# Substitutions in a minibinder against an Lrp/AsnC family regulator

A glutamate projects from a helix that runs beside a β-strand in the target, an Lrp/AsnC family transcriptional regulator from Alteromonadales. The helix and strand form the site considered here for a 64-residue minibinder. All structures and outcomes were computed by predicting each complex and assessing its interface, and none was measured.

Target sequence: MNVDKKDKEILELLIKNARISVAEISRQVHLARTTVQERIARLESKNIIKGYTTIVSHFDEPSYLTAMVGLSVETKAFDQLVATLQAIPEVTRCLATSGGYDLCLEVYVSNINKLEEVLAMLGTLKGVNKTDSNIVLNSYFQR

Starting binder: SNTKEMRIHAVNPPEALIRALAAIIVRRQRELLRPERIEMEHRVFFSKRTGLWHFELTIIIFLN

Folding the sequences together gives this model.
């Protein structure tokens, strides 16, 4: 990957504010606007910039729920379990963690009945000895 | 192993929600796992760290 120091500076600005103007980037990194445009286009074409997204609040959907779920898992079941979890659309993250649990999941559902279904199903998976679910109260920020 | 454990934490939930969730989960576990027995307990406590009431539901499932 041929990402030089100026490319890294441009990336940091875009990470901080994806709506930053080329003119503002140009001024901050001391490159001509056309050079900034060319560098951004190259970073996109090489899939170093994989995309842009908008983070939206659920301001009118109070029933949406997130739970963080820790799983204690038998060692031999680990790979099969990860594959099974990949097929569950409500499981939006699956992380191997150090500490008291082997996996940490993020579960995102539209209502409490759906949350029950997912949590109950997780408790039945082969190799899962213990689940520990924490229902998320607030998301204060996300970077 | 002959046991499975499920623990669910909620902060300041509506009281009816906790009862409904506990009942539904226990019924679902009986259907899916056909266990020898299920034990359930809950704790209610105030956390100085959060300044809120916490509910903790623990379900222990004893398999055949």
């Amino acid at each position: 990957m041929n990402v030089d120091k100026k490319d890294k500076e441009i990336l940091e600005l875009l990470i901080k504010n994806a709506r930053i103007s080329v003119a503002e980037i140009s001024r901050q990194v001391h490159l001509a606007r056309t050079t900034v445009q060319e560098r951004i286009a190259r970073l996109e074409s090489k899939n170093i910039i994989k995309g842009y997204t908008t983070i939206v609040s659920h301001f009118d959907e109070p029933s949406y729920l997130t739970a963080m779920v820790g799983l204690s898992v038998e060692t031999k079941a680990f790979d099969q379990l990860v594959a099974t979890l990949q097929a569950i659309p409500e499981v939006t993250r699956c992380l191997a963690t150090s500490g008291g649990y082997d996996l940490c999941l993020e579960v995102y559902v539209s209502n409490i009945n759906k949350l029950e279904e997912v949590l109950a199903m997780l408790g039945t998976l082969k190799g899962v000895n213990k689940t520990d679910s924490n229902i998320v109260l607030n998301s204060y920020f996300q970077r | 192993s002959n046991t499975k454990e499920m623990r669910i934490h909620a902060v300041n939930p509506p009281e009816a929600l906790i009862r409904a969730l506990a009942a539904i989960i226990v019924r679902r576990q009986r259907e899916l796992l056909r266990p020898e027995r299920i034990e359930m307990e809950h704790r209610v406590f105030f956390s100085k760290r959060t300044g809120l009431w916490h509910f903790e539901l623990t379900i222990i499932i004893f398999l055949n």

Each round altered the template, meaning the best design so far. Below, residues numbered above 100 belong to the target and all others to the binder.

## Round 1: Ile24→Arg

Ile24→Arg, in the binder's first helix, improved the modelled interface. The starting design had no reliable placement on the target, whereas Arg24 lay against target Glu116 and formed a salt bridge with it. A charge pair that isoleucine cannot offer probably helped anchor the helix. This variant became the template.

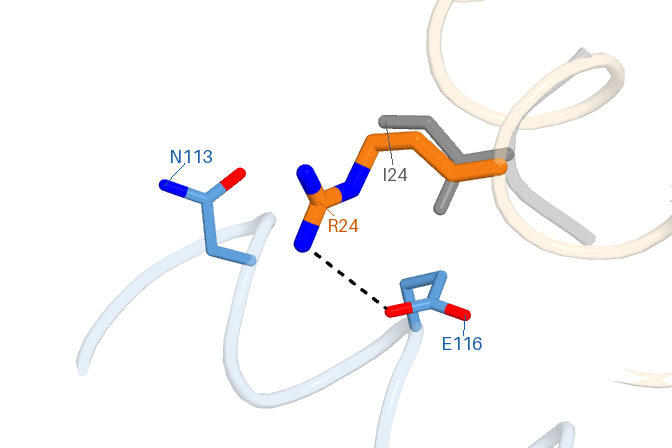
Ile24→Arg near Asn113 and Glu116, with the old side chain gray, the new one orange and target residues blue. Dashes in these pictures mark polar contacts in a single prediction; the text counts only contacts that most of the models share.

## Round 2: His9→Arg

With His9→Arg, in the first strand, the binder was predicted to bind more tightly. Both residues made backbone hydrogen bonds with target Ser133 and Ile135 and rested on Asn134, but arginine replaced a hydrogen bond to Asp132 with a salt bridge. Met6 also gained contact with Gly123, and Ala10 with Ile135, so the benefit may have been spread along the strand. Arg9 was carried forward.

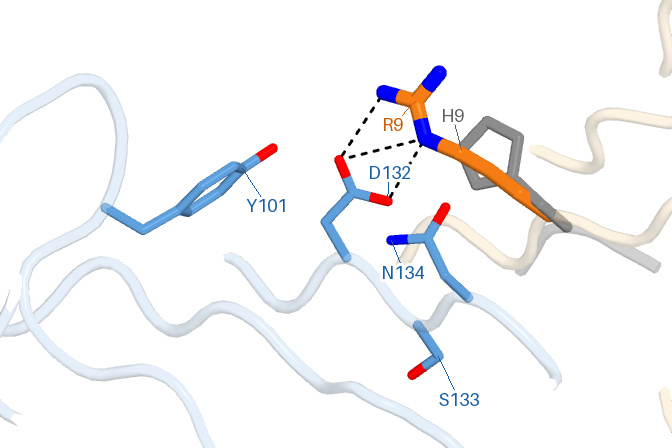
His9→Arg with target Tyr101, Asp132, Ser133 and Asn134.

## Round 3: Pro14→Asp

Pro14→Asp left predicted affinity essentially unchanged. Neither side chain at this loop position touched the target consistently, and the template kept proline.

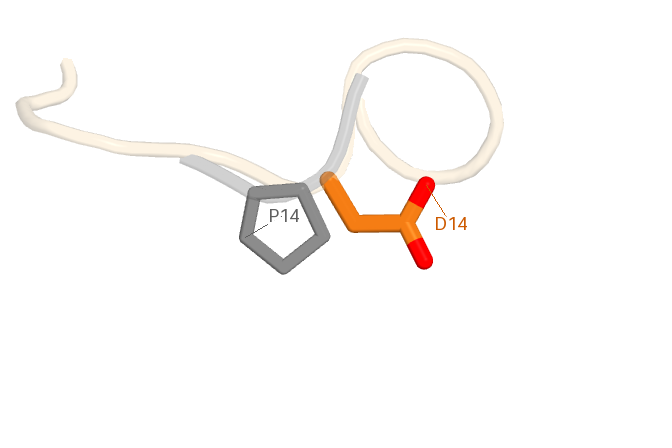
Pro14→Asp, with no target residue close enough to draw.

## Round 4: Arg9→Ile

Arg9→Ile lowered predicted affinity. Isoleucine preserved the backbone pairing and the contact with Asn134 but could not bridge to Asp132. Although Arg7 took up a salt bridge with that aspartate, the Met6 and Ala10 contacts disappeared. Position 9 appeared to suit a polar side chain better, and the substitution was dropped.

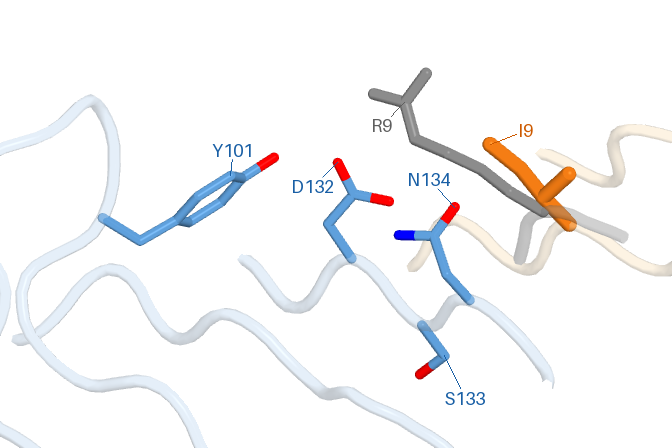
Arg9→Ile with target Tyr101, Asp132, Ser133 and Asn134.

## Round 5: Arg9→His, Pro13→Glu, Pro35→Gly

When Arg9→His, Pro13→Glu and Pro35→Gly were combined, the modelled interface improved greatly. His9 recovered its hydrogen bond to Asp132, while loop positions 13 and 35 had no lasting target contact before or after. Lys4 moved its hydrogen bond from the backbone of Val128 to that of Thr124. Arg24 gained packing on Ile112 and Arg28 on Glu116, as Leu17 and Leu21 lost those respective contacts.

Histidine had fared worse than arginine in round 2, so removing the rigid prolines may have let the binder settle differently, but no substitution was isolated. All three entered the template.

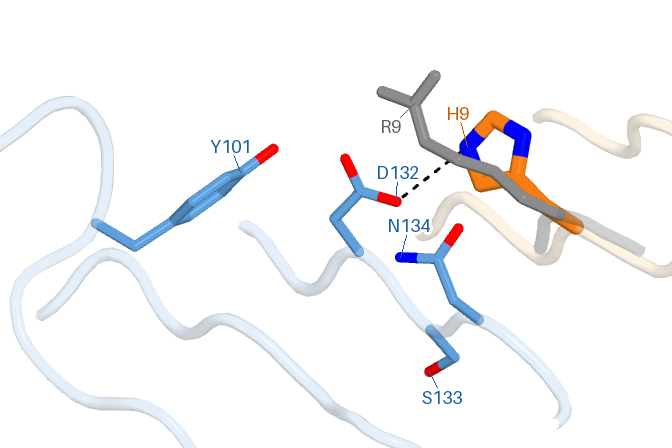
Arg9→His with target Tyr101, Asp132, Ser133 and Asn134.

## Round 6: Ile8→Gln, Val11→Tyr, Arg28→Asn

Ile8→Gln, Val11→Tyr and Arg28→Asn together made predicted affinity far lower, and the binder could no longer be placed with confidence. In the template, Ile8 packed against Leu119, Val11 against Leu137, and Arg28 formed salt bridges with Glu116 and Glu117. Added polarity, added bulk or lost charge could each have been responsible. None was retained.

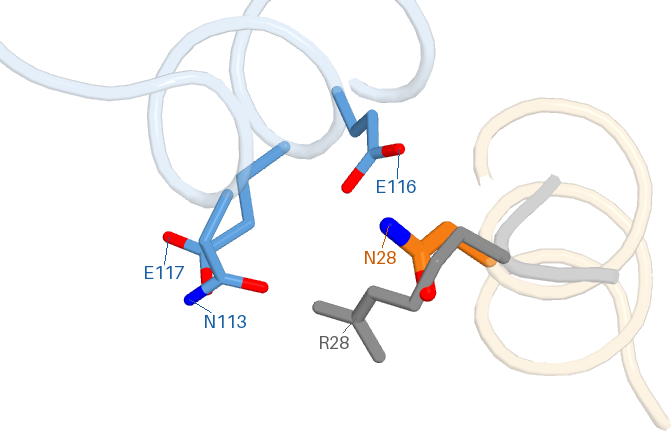
Arg28→Asn laid onto the earlier design's pose, with target Asn113, Glu116 and Glu117.

## Round 7: Leu33→Arg

The modelled interface deteriorated sharply with Leu33→Arg. Leucine, in the first helix, had packed on target Ala120, whereas arginine hydrogen-bonded to that residue's backbone. Lys4 also shifted its bond from Thr124 to Gly123. The polar contact was apparently a poor exchange for a close nonpolar fit, and Leu33 stayed.

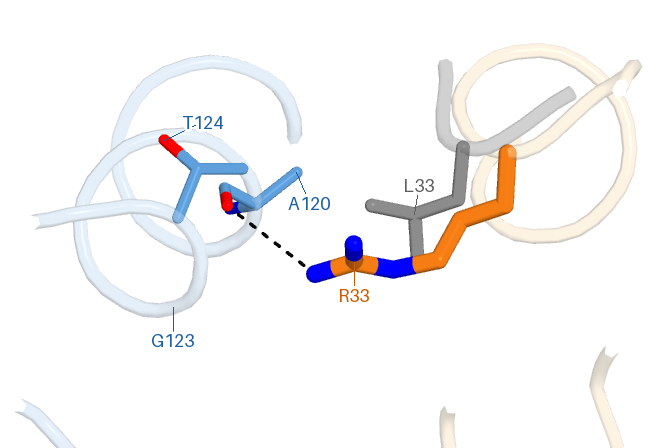
Leu33→Arg with target Ala120, Gly123 and Thr124.

## Round 8: Glu5→Gln

Glu5→Gln made no appreciable difference to the modelled interface. Both residues paired with target Asn129 and Thr131 through backbone hydrogen bonds, which do not require a charged side chain. The template was unchanged.

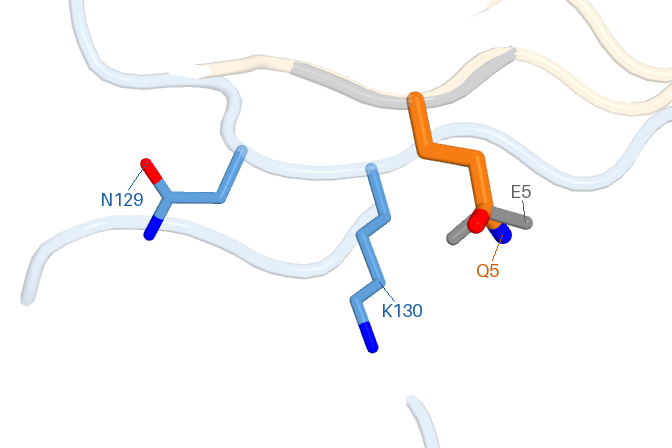
Glu5→Gln with target Asn129 and Lys130.

## Round 9: Arg7→His, Ala10→Val, Leu32→Lys

A variant carrying Arg7→His, Ala10→Val and Leu32→Lys was predicted to bind far more weakly, and its position became uncertain. Arg7 had paired with Thr131 and Ser133 through its backbone and rested on Asp132. Ala10 had touched Ile135, and Leu32 had lain across Glu116, Glu117 and Ala120. Valine may have crowded the strand or lysine disturbed the helix packing, but the effects could not be separated. The variant was discarded.

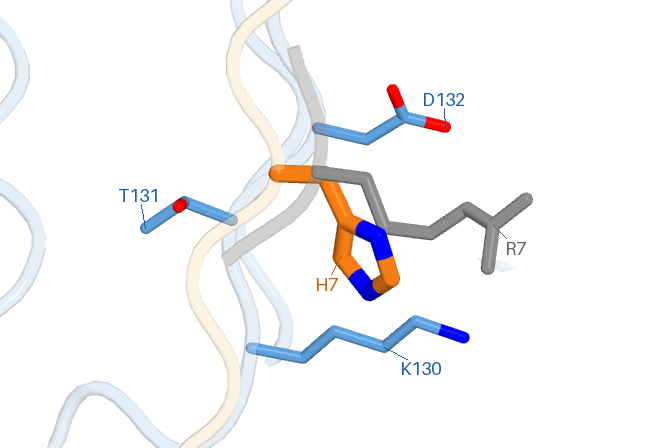
Arg7→His with target Lys130, Thr131 and Asp132.

## Round 10: Glu5→Lys, Arg24→Trp, Arg28→Lys

Predicted affinity fell steeply after Glu5→Lys, Arg24→Trp and Arg28→Lys, leaving no dependable model of the complex. Tryptophan could not reproduce the Arg24 salt bridge to Glu116, and Lys28 kept the charge but lacked arginine's broad hydrogen-bonding tip. Lys5 introduced a positive charge near target Lys130. Any of these may have contributed, and none was kept.

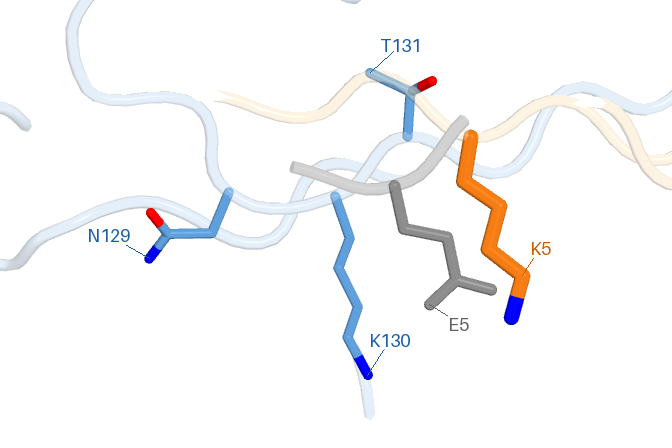
Glu5→Lys laid onto the earlier design's pose, with target Asn129, Lys130 and Thr131.

## Round 11: Leu33→Met

Leu33→Met caused the modelled interface to deteriorate markedly. Methionine did not sustain leucine's contact with Ala120 or any other with the target. Taken with round 7, this suggested that leucine's branched shape mattered as well as its hydrophobicity. Leucine remained.

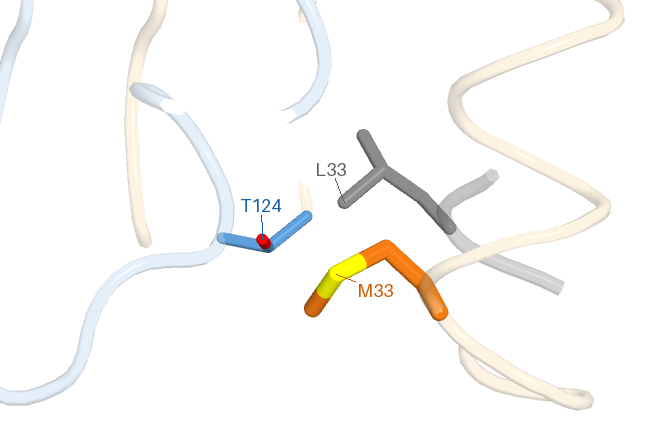
Leu33→Met near target Thr124, with the old binder laid onto the new pose.

## Round 12: Arg28→Glu

With Arg28→Glu alone, predicted affinity was much lower and no convincing binding arrangement emerged. A side chain that had bridged to Glu116 and Glu117 now shared their charge, probably turning attraction into repulsion. The template retained Arg28.

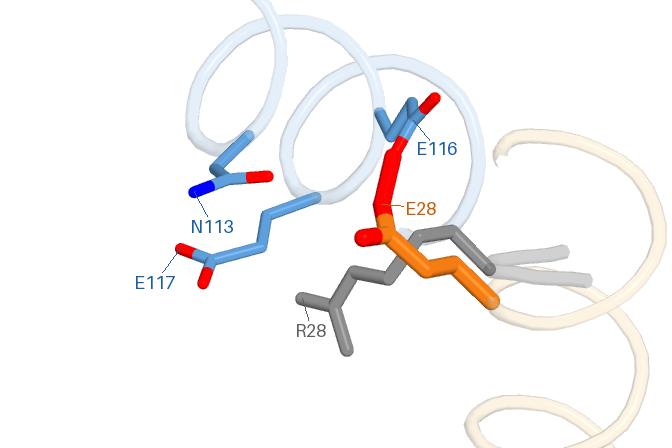
Arg28→Glu with target Asn113, Glu116 and Glu117.

## Round 13: Lys4→Gln, Gln29→Arg, Leu32→Lys

Lys4→Gln, Gln29→Arg and Leu32→Lys yielded a design predicted to bind much more weakly, without a trustworthy placement. Lys4 had hydrogen-bonded to the backbone of Thr124 and Leu125, and Gln29 to that of Glu116, while Leu32 had packed on the target helix. Leu32→Lys also featured in round 9, which made it a suspect, although it was never tested alone. The set was dropped.

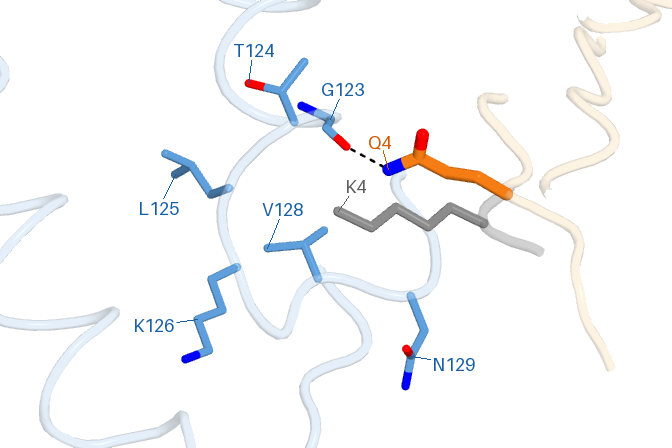
Lys4→Gln with target Gly123, Thr124, Leu125, Lys126, Val128 and Asn129.

## Round 14: Arg7→Glu

Arg7→Glu raised predicted affinity. Glutamate kept the backbone bonds to Thr131 and Ser133 and the contact with Asp132, and added packing and a salt bridge with Lys130. That attraction apparently outweighed the nearby like charge of Asp132. This variant became the template.

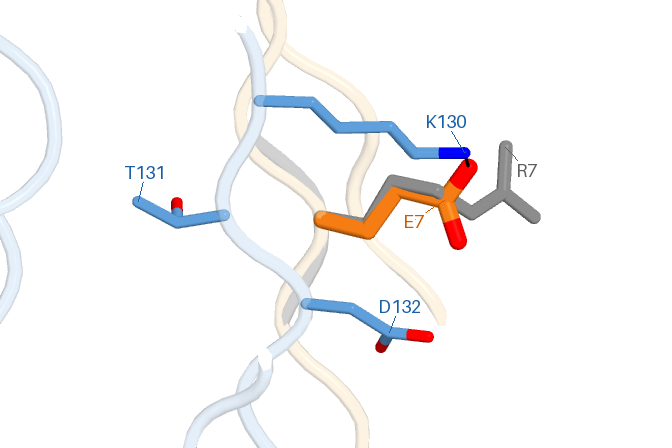
Arg7→Glu with target Lys130, Thr131 and Asp132.

## Round 15: Glu7→Asp

After Glu7→Asp, the modelled interface deteriorated severely and the binder's location was uncertain. The shorter side chain may have failed to reach Lys130 while remaining close to Asp132, and aspartate is also less suited to β-strands. Glu7 was kept.

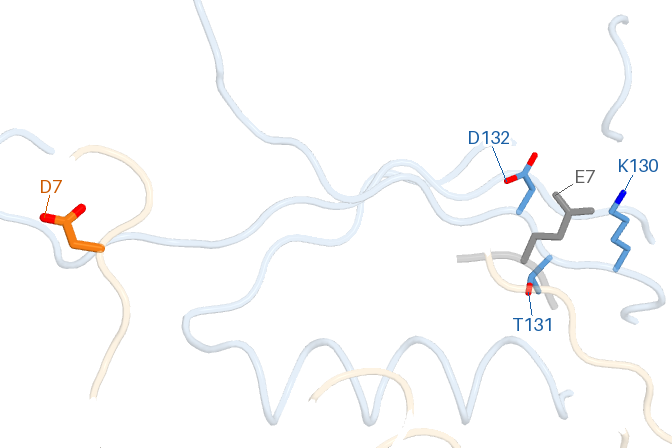
Glu7→Asp laid onto the earlier design's pose, with target Lys130, Thr131 and Asp132.

## Round 16: Glu5→Met

Predicted affinity held steady with Glu5→Met. Like glutamate, methionine lay against Lys130 and kept the backbone bonds to Asn129 and Thr131, again suggesting that negative charge was dispensable here. The template retained Glu5.

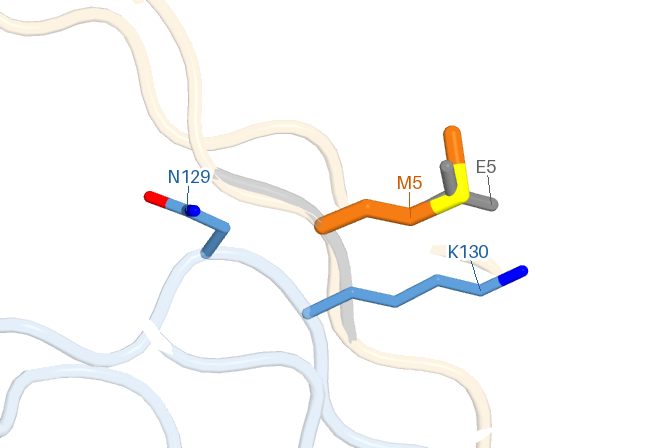
Glu5→Met with target Asn129 and Lys130.

## Round 17: Leu21→Phe, Arg24→Met, Glu36→Pro

Leu21→Phe, Arg24→Met and Glu36→Pro gave far lower predicted affinity. Leu21 had only grazed Ile112, whereas phenylalanine packed on Ile112, Leu115 and Glu116. Met24 still touched Glu116 but lacked the salt bridge and the Ile112 contact. Pro36 lost glutamate's marginal contact with Thr124, and Leu33 came away from Ala120. The added aromatic packing evidently did not offset the losses, though no single cause was established. The variant was not adopted.

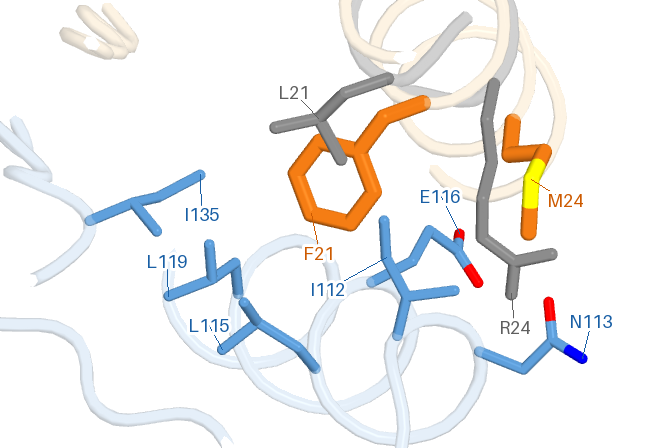
Arg24→Met and Leu21→Phe with target Ile112, Asn113, Leu115, Glu116, Leu119 and Ile135, the old binder laid onto the new pose.

## The final design

The best design came from round 14 and carried Arg7→Glu, Pro13→Glu, Ile24→Arg and Pro35→Gly. Its interface was modelled with confidence, and it was predicted to bind far more tightly than the starting design.

Final binder: SNTKEMEIHAVNEPEALIRALAARIVRRQRELLRGERIEMEHRVFFSKRTGLWHFELTIIIFLN

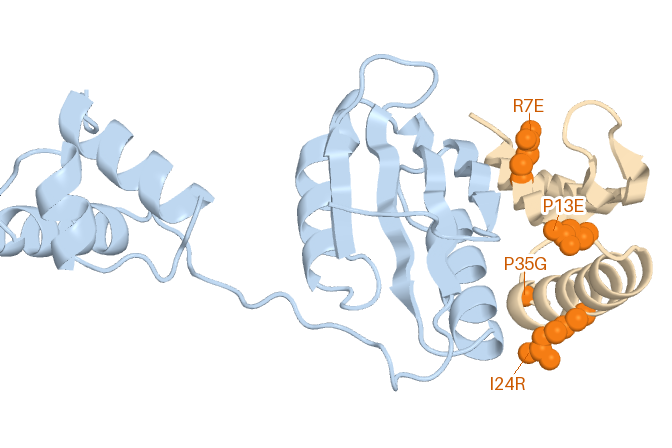
The final complex, with the target pale blue, the binder pale orange and side chains that differ from the start as orange spheres.

## What the target wants from a binder

The predictions favored a binder strand paired with the target's Asn129–Ile135 strand through the backbones of positions 5, 7 and 9. Position 5 accepted glutamate, glutamine or methionine. Position 7 did best with glutamate reaching Lys130, and position 9 with polar histidine or arginine. Met6, Ile8, Ala10 and Val11 supplied nonpolar packing, and Lys4 bonded to the target backbone, although none of these was varied alone.

Along the binder helix, the models favored arginines at 24 and 28 facing the acidic Glu116 and Glu117 patch, and leucine at 33 against Ala120. Gln29 and Leu32 completed this face, with less direct evidence for their importance. The clearest choices to avoid, according to the predictions, were aspartate at 7, isoleucine at 9, glutamate at 28, and arginine or methionine at 33.